The target is a protein from Spiroplasma that contains a cysteine peptidase domain of family C39. Its binding site combines a patch of strands, loops and a helix, rich in hydrogen-bonding groups, with a largely hydrophobic helix and its flanking loops near the C-terminus.

Target sequence: MKYPFVQQEIENDCGLACLAMIYRFYFKKKLLINDIKKDIFLTKLGINLLELKQLASNYNLLLKSYNINFDKLKSLIIVKPLIIQIYNANVGFHFVVIYKKKKNKWLVANPEDIELSWKNIEDFAKIFTNVVISTNIINKFFITNKKKMNKIKNFSPFLIPNYLYYSLIIIINNLFLWNGNPF

The starting design is a helical minibinder of 93 residues: DPELRLDFENLYNHLKEVVRRAKETDDRRIQKEYLADGVIILINIYSVLAELAPEEAERFVGYIQELEKGAAEGRAIEALEKIIAFAKEVLNQ

This is the structural model for those sequences.
Amino acid sequence: MKYPFVQQEIENDCGLACLAMIYRFYFKKKLLINDIKKDIFLTKLGINLLELKQLASNYNLLLKSYNINFDKLKSLIIVKPLIIQIYNANVGFHFVVIYKKKKNKWLVANPEDIELSWKNIEDFAKIFTNVVISTNIINKFFITNKKKMNKIKNFSPFLIPNYLYYSLIIIINNLFLWNGNPF
Amino acid sequence: DPELRLDFENLYNHLKEVVRRAKETDDRRIQKEYLADGVIILINIYSVLAELAPEEAERFVGYIQELEKGAAEGRAIEALEKIIAFAKEVLNQ
Repeated sequence: MKYPFVQQEIENDCGLACLAMIYRFYFKKKLLINDIKKDIFLTKLGINLLELKQLASNYNLLLKSYNINFDKLKSLIIVKPLIIQIYNANVGFHFVVIYKKKKNKWLVANPEDIELSWKNIEDFAKIFTNVVISTNIINKFFITNKKKMNKIKNFSPFLIPNYLYYSLIIIINNLFLWNGNPF
Repeated sequence: DPELRLDFENLYNHLKEVVRRAKETDDRRIQKEYLADGVIILINIYSVLAELAPEEAERFVGYIQELEKGAAEGRAIEALEKIIAFAKEVLNQ
């Protein structure tokens, strides 16, 4: 329970597994991936960085993303859990949780694995995408001030012009009606 | 805003990946599903771009209109690749 582990249930829900682990870490409560799925539509690639951060706020979690090169990531002192994004051509984009560092290893919760394990830090060098996500709880006092500013700034991500929304629907319909090669 | 620019770059990389997978599959149903996923990603791209670079968001609408035409004419991948190229130009600014 000190370092929660949640295995992903399908190929594309690793980010939701990470969110469930972070939730259990801070709130000491079980959060099921199936409950999180009610709040999001997953593409075949799974949740993207923007969606993960937005979804986390529904669970009183503050996720912030940073572009950090691998040498800087290796040097970080890990006090709170981190989420990092990795990529390779076989798996695609993937999220893992890092709880702790000891010498040349990280305590990693990889949703594809069956359990937590200590992994060699250098094994991540070629697959790390430079995306690091810090995790925290949402403080009600801090949220009141920051939420007022961020609501003004970020409220529009789901507000698109009606004509653009209509065009996107038409595009999807045309994709499924066309019978040839889309080249 | 560096974080917003990172969000945009991440979406750009996801769009590239979905188009790559659409080009690599021989299964037309799976191909169409990847392309539809690409269209869903464009919603997020517009939302971020409208905040990050409003003038570029206006240009983006034009690319969506070309994608609509391309999808009707069997050229959806070509149109998506033009959107990818546009997004790369924005990142290089």

The binder's first helix lies against target residues including Asn48, Leu49, Gln85 and Phe93. Its second helix reaches both the target loop around Lys44 and the hydrophobic helix running from Tyr163 to Phe176, which its third helix also meets. All structures and outcomes here are computed predictions, plausible but not confirmed by measurement. Each candidate is compared with the working design, the best so far, beginning with the starting sequence.

What happens with L11S, which puts a small polar side chain on the first helix where binder Leu11 rests against target Asn48?

Result: The modelled interface deteriorates, and Leu11 stays. The candidate cannot be placed reliably on the target, so there are no new contacts to interpret. Serine probably offers too little nonpolar surface to replace leucine.

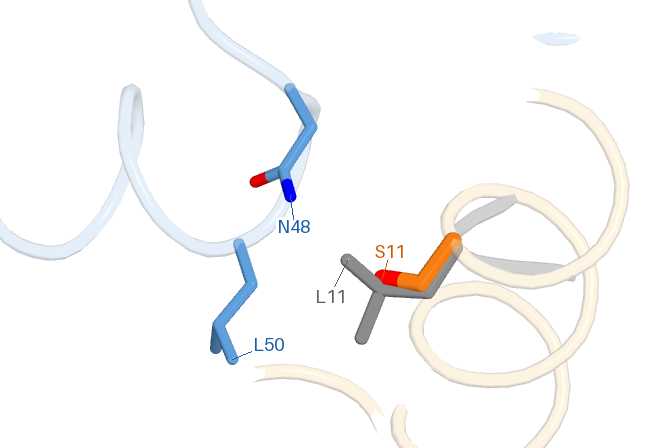
L11S is shown beside target Asn48 and Leu50, with the old side chain in gray, the new one in orange and target residues in blue. Throughout, dashed lines are the polar contacts of just the one model drawn; the text goes by what most predictions agree on, which may be fewer bonds.

On the third helix, binder Ile64 lies against target Leu164 and Leu168. What does the longer, unbranched side chain of I64M do there?

Result: The substitution is predicted to be harmless but brings no clear gain, so the working design keeps Ile64. Methionine meets the same leucines, which suggests that either hydrophobic shape can cover this surface.

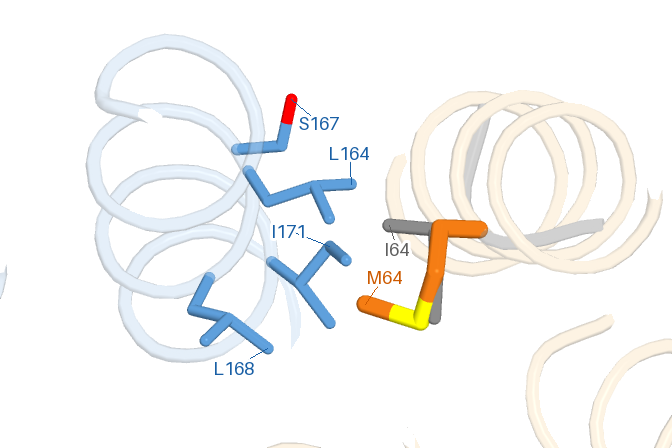
I64M is shown with target Leu164, Ser167, Leu168 and Ile171.

Binder Asn44, on the second helix, touches target Leu50 and hydrogen bonds to Glu51. How does N44H, which exchanges its amide for an imidazole ring, fare?

Result: It is predicted to weaken binding greatly and is set aside. No dependable bound arrangement emerges. Histidine can also donate a hydrogen bond, but its larger ring may not fit where the amide reaches target Glu51.

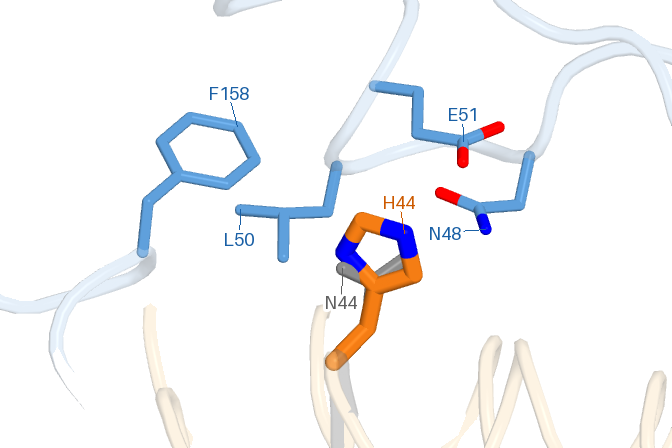
N44H is laid onto the earlier design's pose, near target Asn48, Leu50, Glu51 and Phe158.

Back on the first helix, binder His14 sits against target Asn48 and Phe93. What follows from H14Y, with its larger ring and terminal hydroxyl?

Result: The modelled interface improves greatly, and this candidate becomes the working design. Tyr14 keeps the old contacts, adds target Leu45 and Ile47, and hydrogen bonds to Gln85 and the backbone of Ile47. The ring probably fills this recess more fully while delivering its hydroxyl to polar partners, outweighing contacts lost at target Pro182 and Phe183.

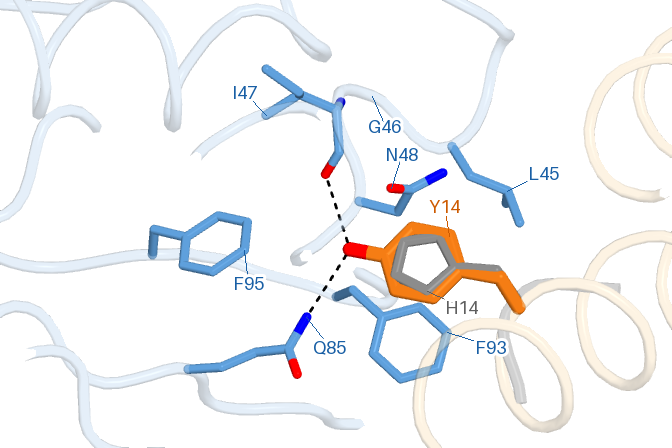
H14Y is shown among target Leu45, Ile47, Asn48, Gln85 and Phe93.

On the second helix, binder Ile43 contacts target Leu168. What if I43G removes the side chain altogether?

Result: The substitution is predicted to strengthen binding and is carried forward. Gly43 only grazes target Phe158, Ile160 and Leu168. Elsewhere, binder Arg28 and Gln31 gain hydrogen bonds to the backbones of target Gly180 and Phe183, respectively, while binder Glu68 loses its bond to target Ser167. Glycine usually costs a helix stability, but here removing bulk may let the surfaces settle together more comfortably.

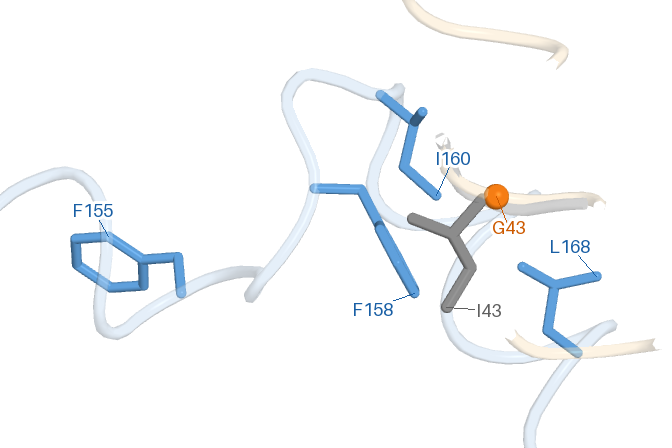
I43G is shown with target Phe155, Phe158, Ile160 and Leu168.

Binder Arg20, on the first helix, brushes target Tyr87 and Ala89, while binder Ala71, on the third, now touches target Leu175. What comes of making both more hydrophobic with R20L and A71I?

Result: Together they are predicted to be very harmful, and neither is kept. Leu20 makes no consistent contact, while Ile71 meets target Ile171 as well as Leu175. Some contacts appear elsewhere, but hydrogen bonds disappear, including the one from binder Tyr14 to target Gln85. The binder may sit differently, though the effect cannot be assigned to either substitution alone.

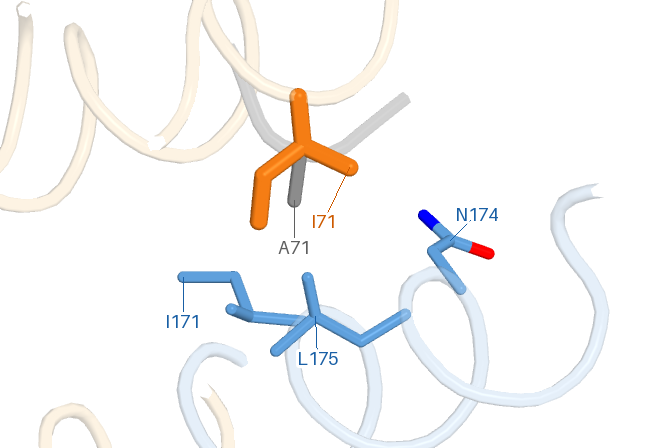
A71I is shown with target Ile171, Asn174 and Leu175.

From the second helix, binder Val39 nestles against target Leu168, Ile171 and Ile172. How does this patch respond to the aromatic ring of V39F?

Result: The modelled interface deteriorates, so Val39 remains. Phenylalanine keeps the target isoleucines but trades Leu168 for Leu175, and binder Arg28 and Gln31 lose their hydrogen bonds to the target backbone. The ring seems too bulky to sit where valine does.

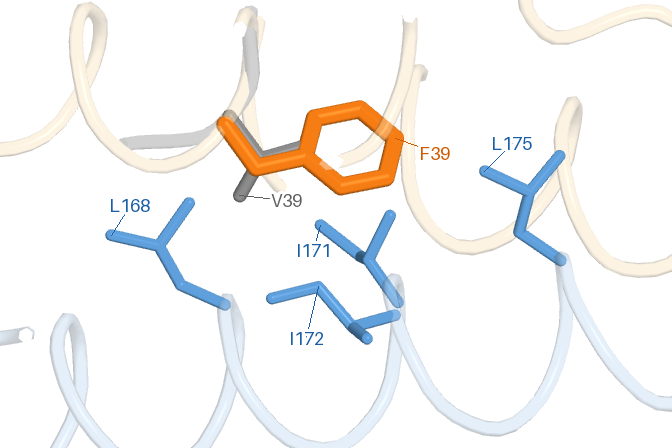
V39F is shown against target Leu168, Ile171, Ile172 and Leu175.

Binder Asn10, on the first helix, lies against target Leu49 and hydrogen bonds to its backbone and to Gln85. What is the effect of the similarly sized but nonpolar N10I?

Result: This candidate is predicted to weaken binding sharply and is dropped. Ile10 touches target Leu49 and Val131 but cannot make the amide's hydrogen bonds. Nearby binder Tyr14 also loses its hold on target Ile47. Covering polar groups without supplying partners for them is the likely cost.

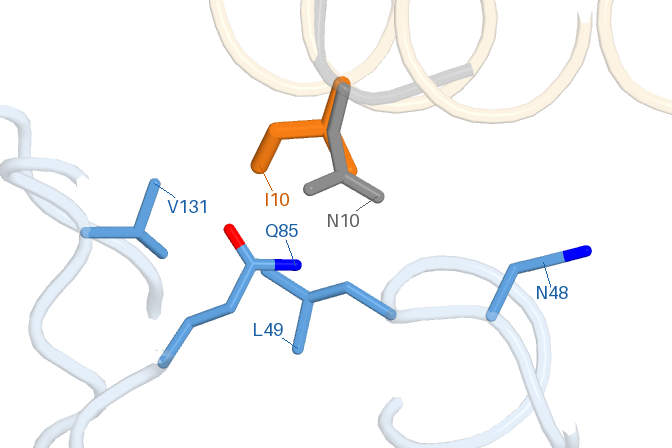
N10I is shown with target Asn48, Leu49, Gln85 and Val131.

And what of N10V, which sets a smaller nonpolar side chain where that same asparagine meets target Leu49 and Gln85?

Result: Valine is predicted to be harmful too, and Asn10 is retained. Val10 touches only target Leu49, with no hydrogen bonds. That both replacements fall short suggests this position depends on polar chemistry more than on filling space.

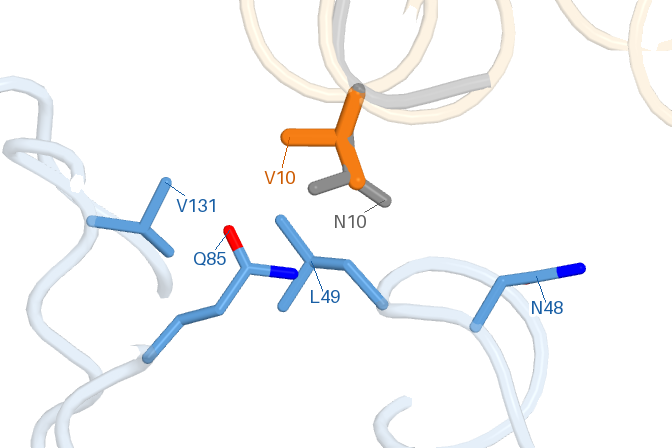
N10V is shown with target Asn48, Leu49, Gln85 and Val131.

In the working design, binder Leu11 contacts target Asn48 and Leu50. What happens when L11K places a long, positively charged side chain there?

Result: The modelled interface deteriorates severely, and the substitution is not taken up. As with serine, the binder's placement becomes uncertain. Both a short and a long polar residue fare poorly, so leucine's hydrophobic bulk is probably what suits this spot.

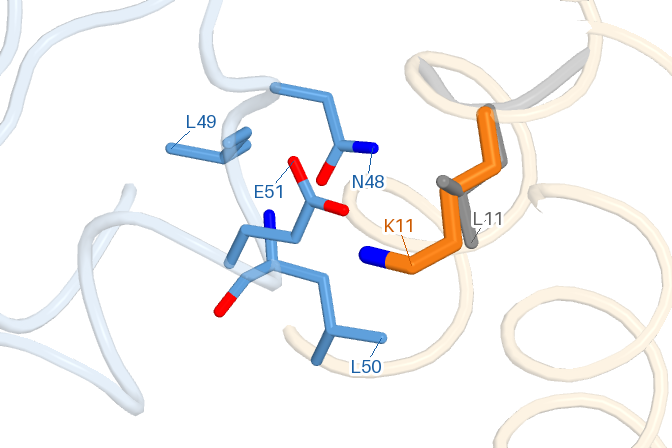
L11K is laid onto the earlier design's pose, beside target Asn48, Leu49, Leu50 and Glu51.

Binder Leu6, on the first helix, touches target Leu49, Ser65, Tyr66 and Asn67. Binder Gln31, on the second, rests on target Phe183 and hydrogen bonds to its backbone. What do L6Y and Q31L do together?

Result: The pair is predicted to weaken binding greatly, and neither is adopted. Tyr6 retains only target Tyr66 and Asn67, while Leu31 meets target Pro182 and Phe183 without the hydrogen bond. Poorer packing at one position, the lost bond at the other, or both could be responsible.

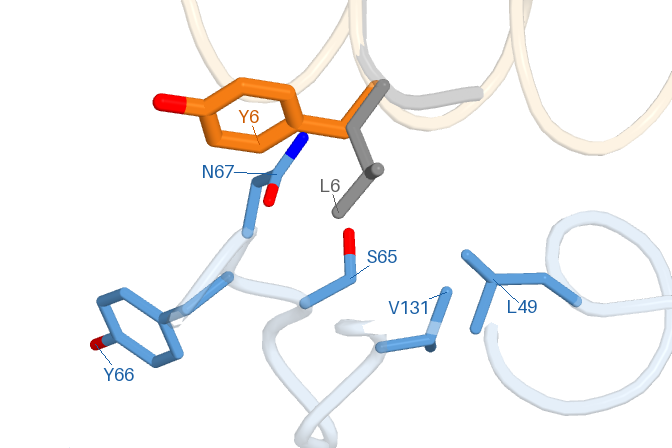
L6Y is shown with target Leu49, Ser65, Tyr66, Asn67 and Val131.

Binder Tyr14 sits among target Leu45, Ile47, Asn48 and Phe93, bonding to Gln85 and the Ile47 backbone. How does Y14R, with a flexible, charged hydrogen-bond donor, compare?

Result: Arginine is predicted to be very harmful, so Tyr14 stays. Arg14 still touches target Leu45, Asn48 and Phe93, but bonds to the backbones of Leu45 and Gly46 instead. Binder Asn10 and Asn44 lose their bonds to target Leu49 and Glu51, respectively. Tyrosine's rigid shape and reach appear to suit the surrounding network better than either arginine or histidine.

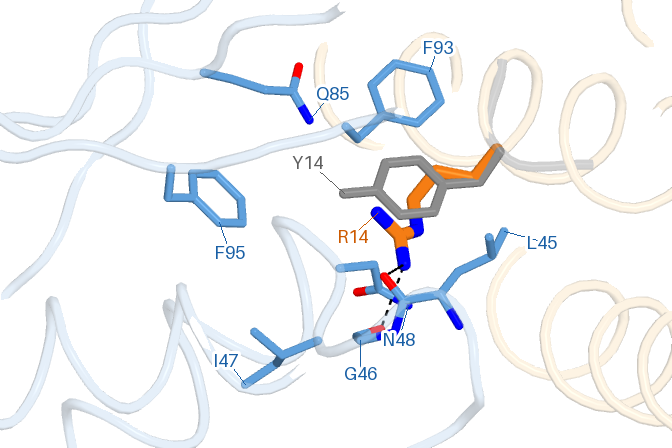
Y14R is shown among target Leu45, Gly46, Ile47, Asn48, Gln85 and Phe93.

Binder Leu42, on the second helix, makes only glancing contact with target Leu168. What does enlarging it through L42F bring?

Result: The modelled interface deteriorates, leaving Leu42 in place. Phe42 does press against target Leu168, but binder Arg28, Gln31 and Lys32 lose hydrogen bonds to the target backbone. The added bulk may shift the helix at the expense of those more distant contacts.

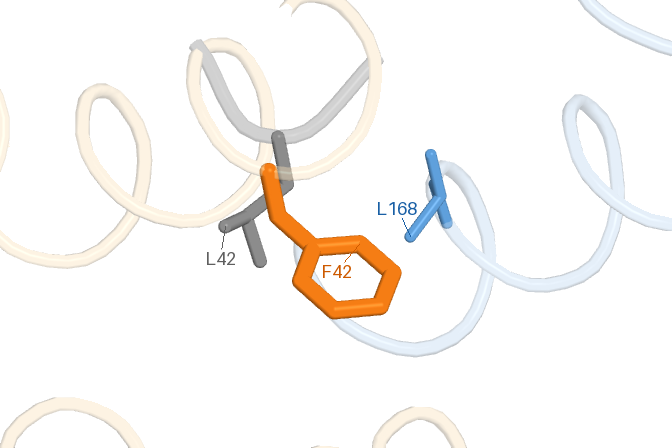
L42F is shown beside target Leu168.

Binder Gly43 lies just within reach of target Phe158, Ile160 and Leu168. What if G43V gives it a small branched side chain?

Result: Valine is predicted to weaken binding, and glycine is kept. Val43 contacts target Ile160, while binder Gln31 and Lys32 lose their bonds to the backbones of target Phe183 and Phe176. With both valine and isoleucine behind glycine, crowding by a branched side chain is a plausible explanation.

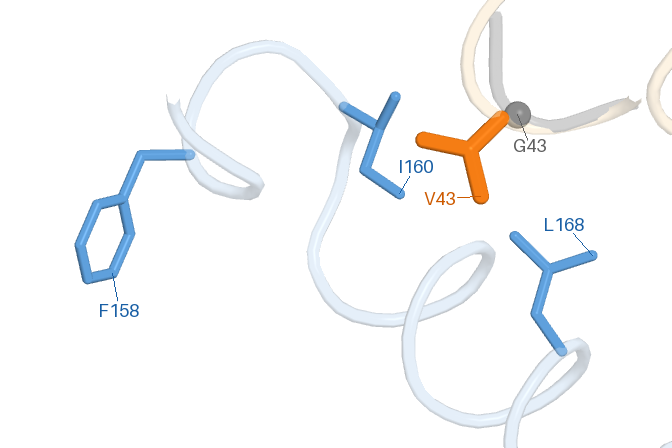
G43V is shown with target Phe158, Ile160 and Leu168.

Early in the second helix, binder Lys32 lies along target Leu175, Phe176 and Phe183 and hydrogen bonds to the backbones of Phe176 and Trp178. What follows when K32V shortens it and removes its charge?

Result: The modelled interface is about as good as before, and the working design keeps Lys32. Val32 touches target Leu175, Phe176 and Asn179 without those hydrogen bonds. Nonpolar contact may be much of what this position supplies. Binder Arg28 and Gln31 lose their backbone bonds here too, so such losses alone cannot explain the earlier setbacks.

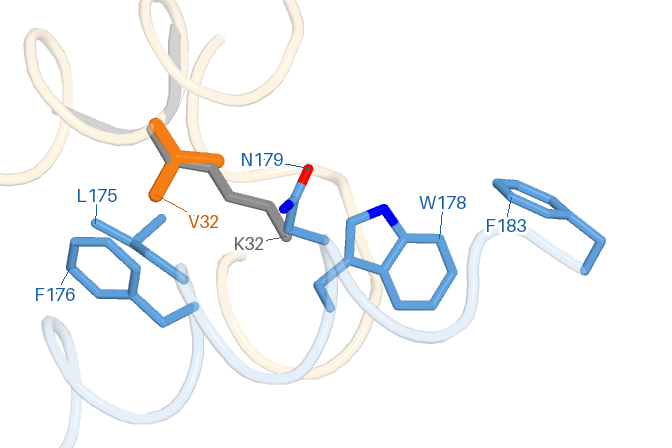
K32V is shown with target Leu175, Phe176, Trp178, Asn179 and Phe183.

On the first helix, binder Glu9 skims target Asn67, and binder Val18 skims target Leu45. What happens when E9L removes a charge and V18A trims a side chain in the same candidate?

Result: The combination is predicted to be helpful, and both substitutions enter the working design. Leu9 and Ala18 remain in marginal contact with the same neighbours. Binder Arg20 gains a hydrogen bond to the backbone of target Ala89, while bonds from the second helix are lost. The contacts do not readily explain the gain. Alanine favors helices more than valine does, which might contribute, but neither substitution is tested alone.

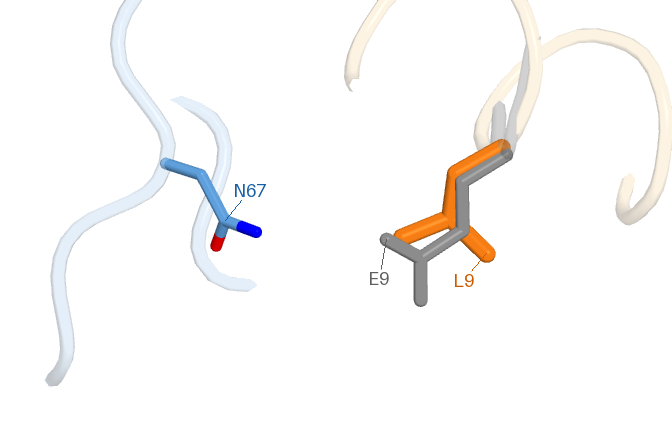
E9L is shown beside target Asn67.

The best design overall carries E9L, H14Y, V18A and I43G. It is predicted to bind much more strongly than the starting design, and its interface is modelled with confidence.

Final sequence: DPELRLDFLNLYNYLKEAVRRAKETDDRRIQKEYLADGVIILGNIYSVLAELAPEEAERFVGYIQELEKGAAEGRAIEALEKIIAFAKEVLNQ

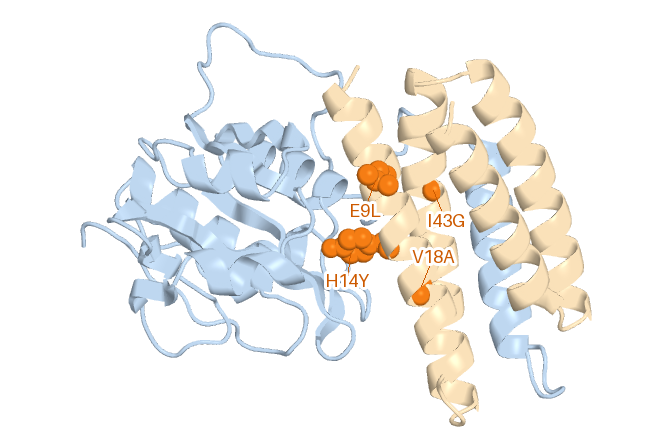
The final complex is shown with the target in pale blue, the binder in pale orange and the side chains that differ from the start as orange spheres.

What, then, does this target want from a binder? The predictions favor well-placed polar groups with close packing around them. Tyrosine at binder position 14 lies against target Leu45 and Phe93 and bonds to Gln85 and the Ile47 backbone. Asparagine at position 10 bonds to target Gln85 and the Leu49 backbone, asparagine at 44 reaches target Glu51, and leucine at 11 covers target Asn48.

Facing the target's hydrophobic helix and its loops, the predictions favor modest side chains: valine at binder position 39, leucine at 42 and glycine at 43. There is more freedom at 64, which accepts isoleucine or methionine, and at 32, which accepts lysine or valine. Leucine at 9 and alanine at 18 are favored as a pair.

They disfavor branched nonpolar residues at binder position 10, serine or lysine at 11, arginine at 14, histidine at 44, phenylalanine at 39 or 42, and branched side chains at 43, as well as the pairs R20L with A71I and L6Y with Q31L. In these models, extra hydrophobic bulk is no substitute for a side chain that fits and preserves the hydrogen bonds around target Gln85.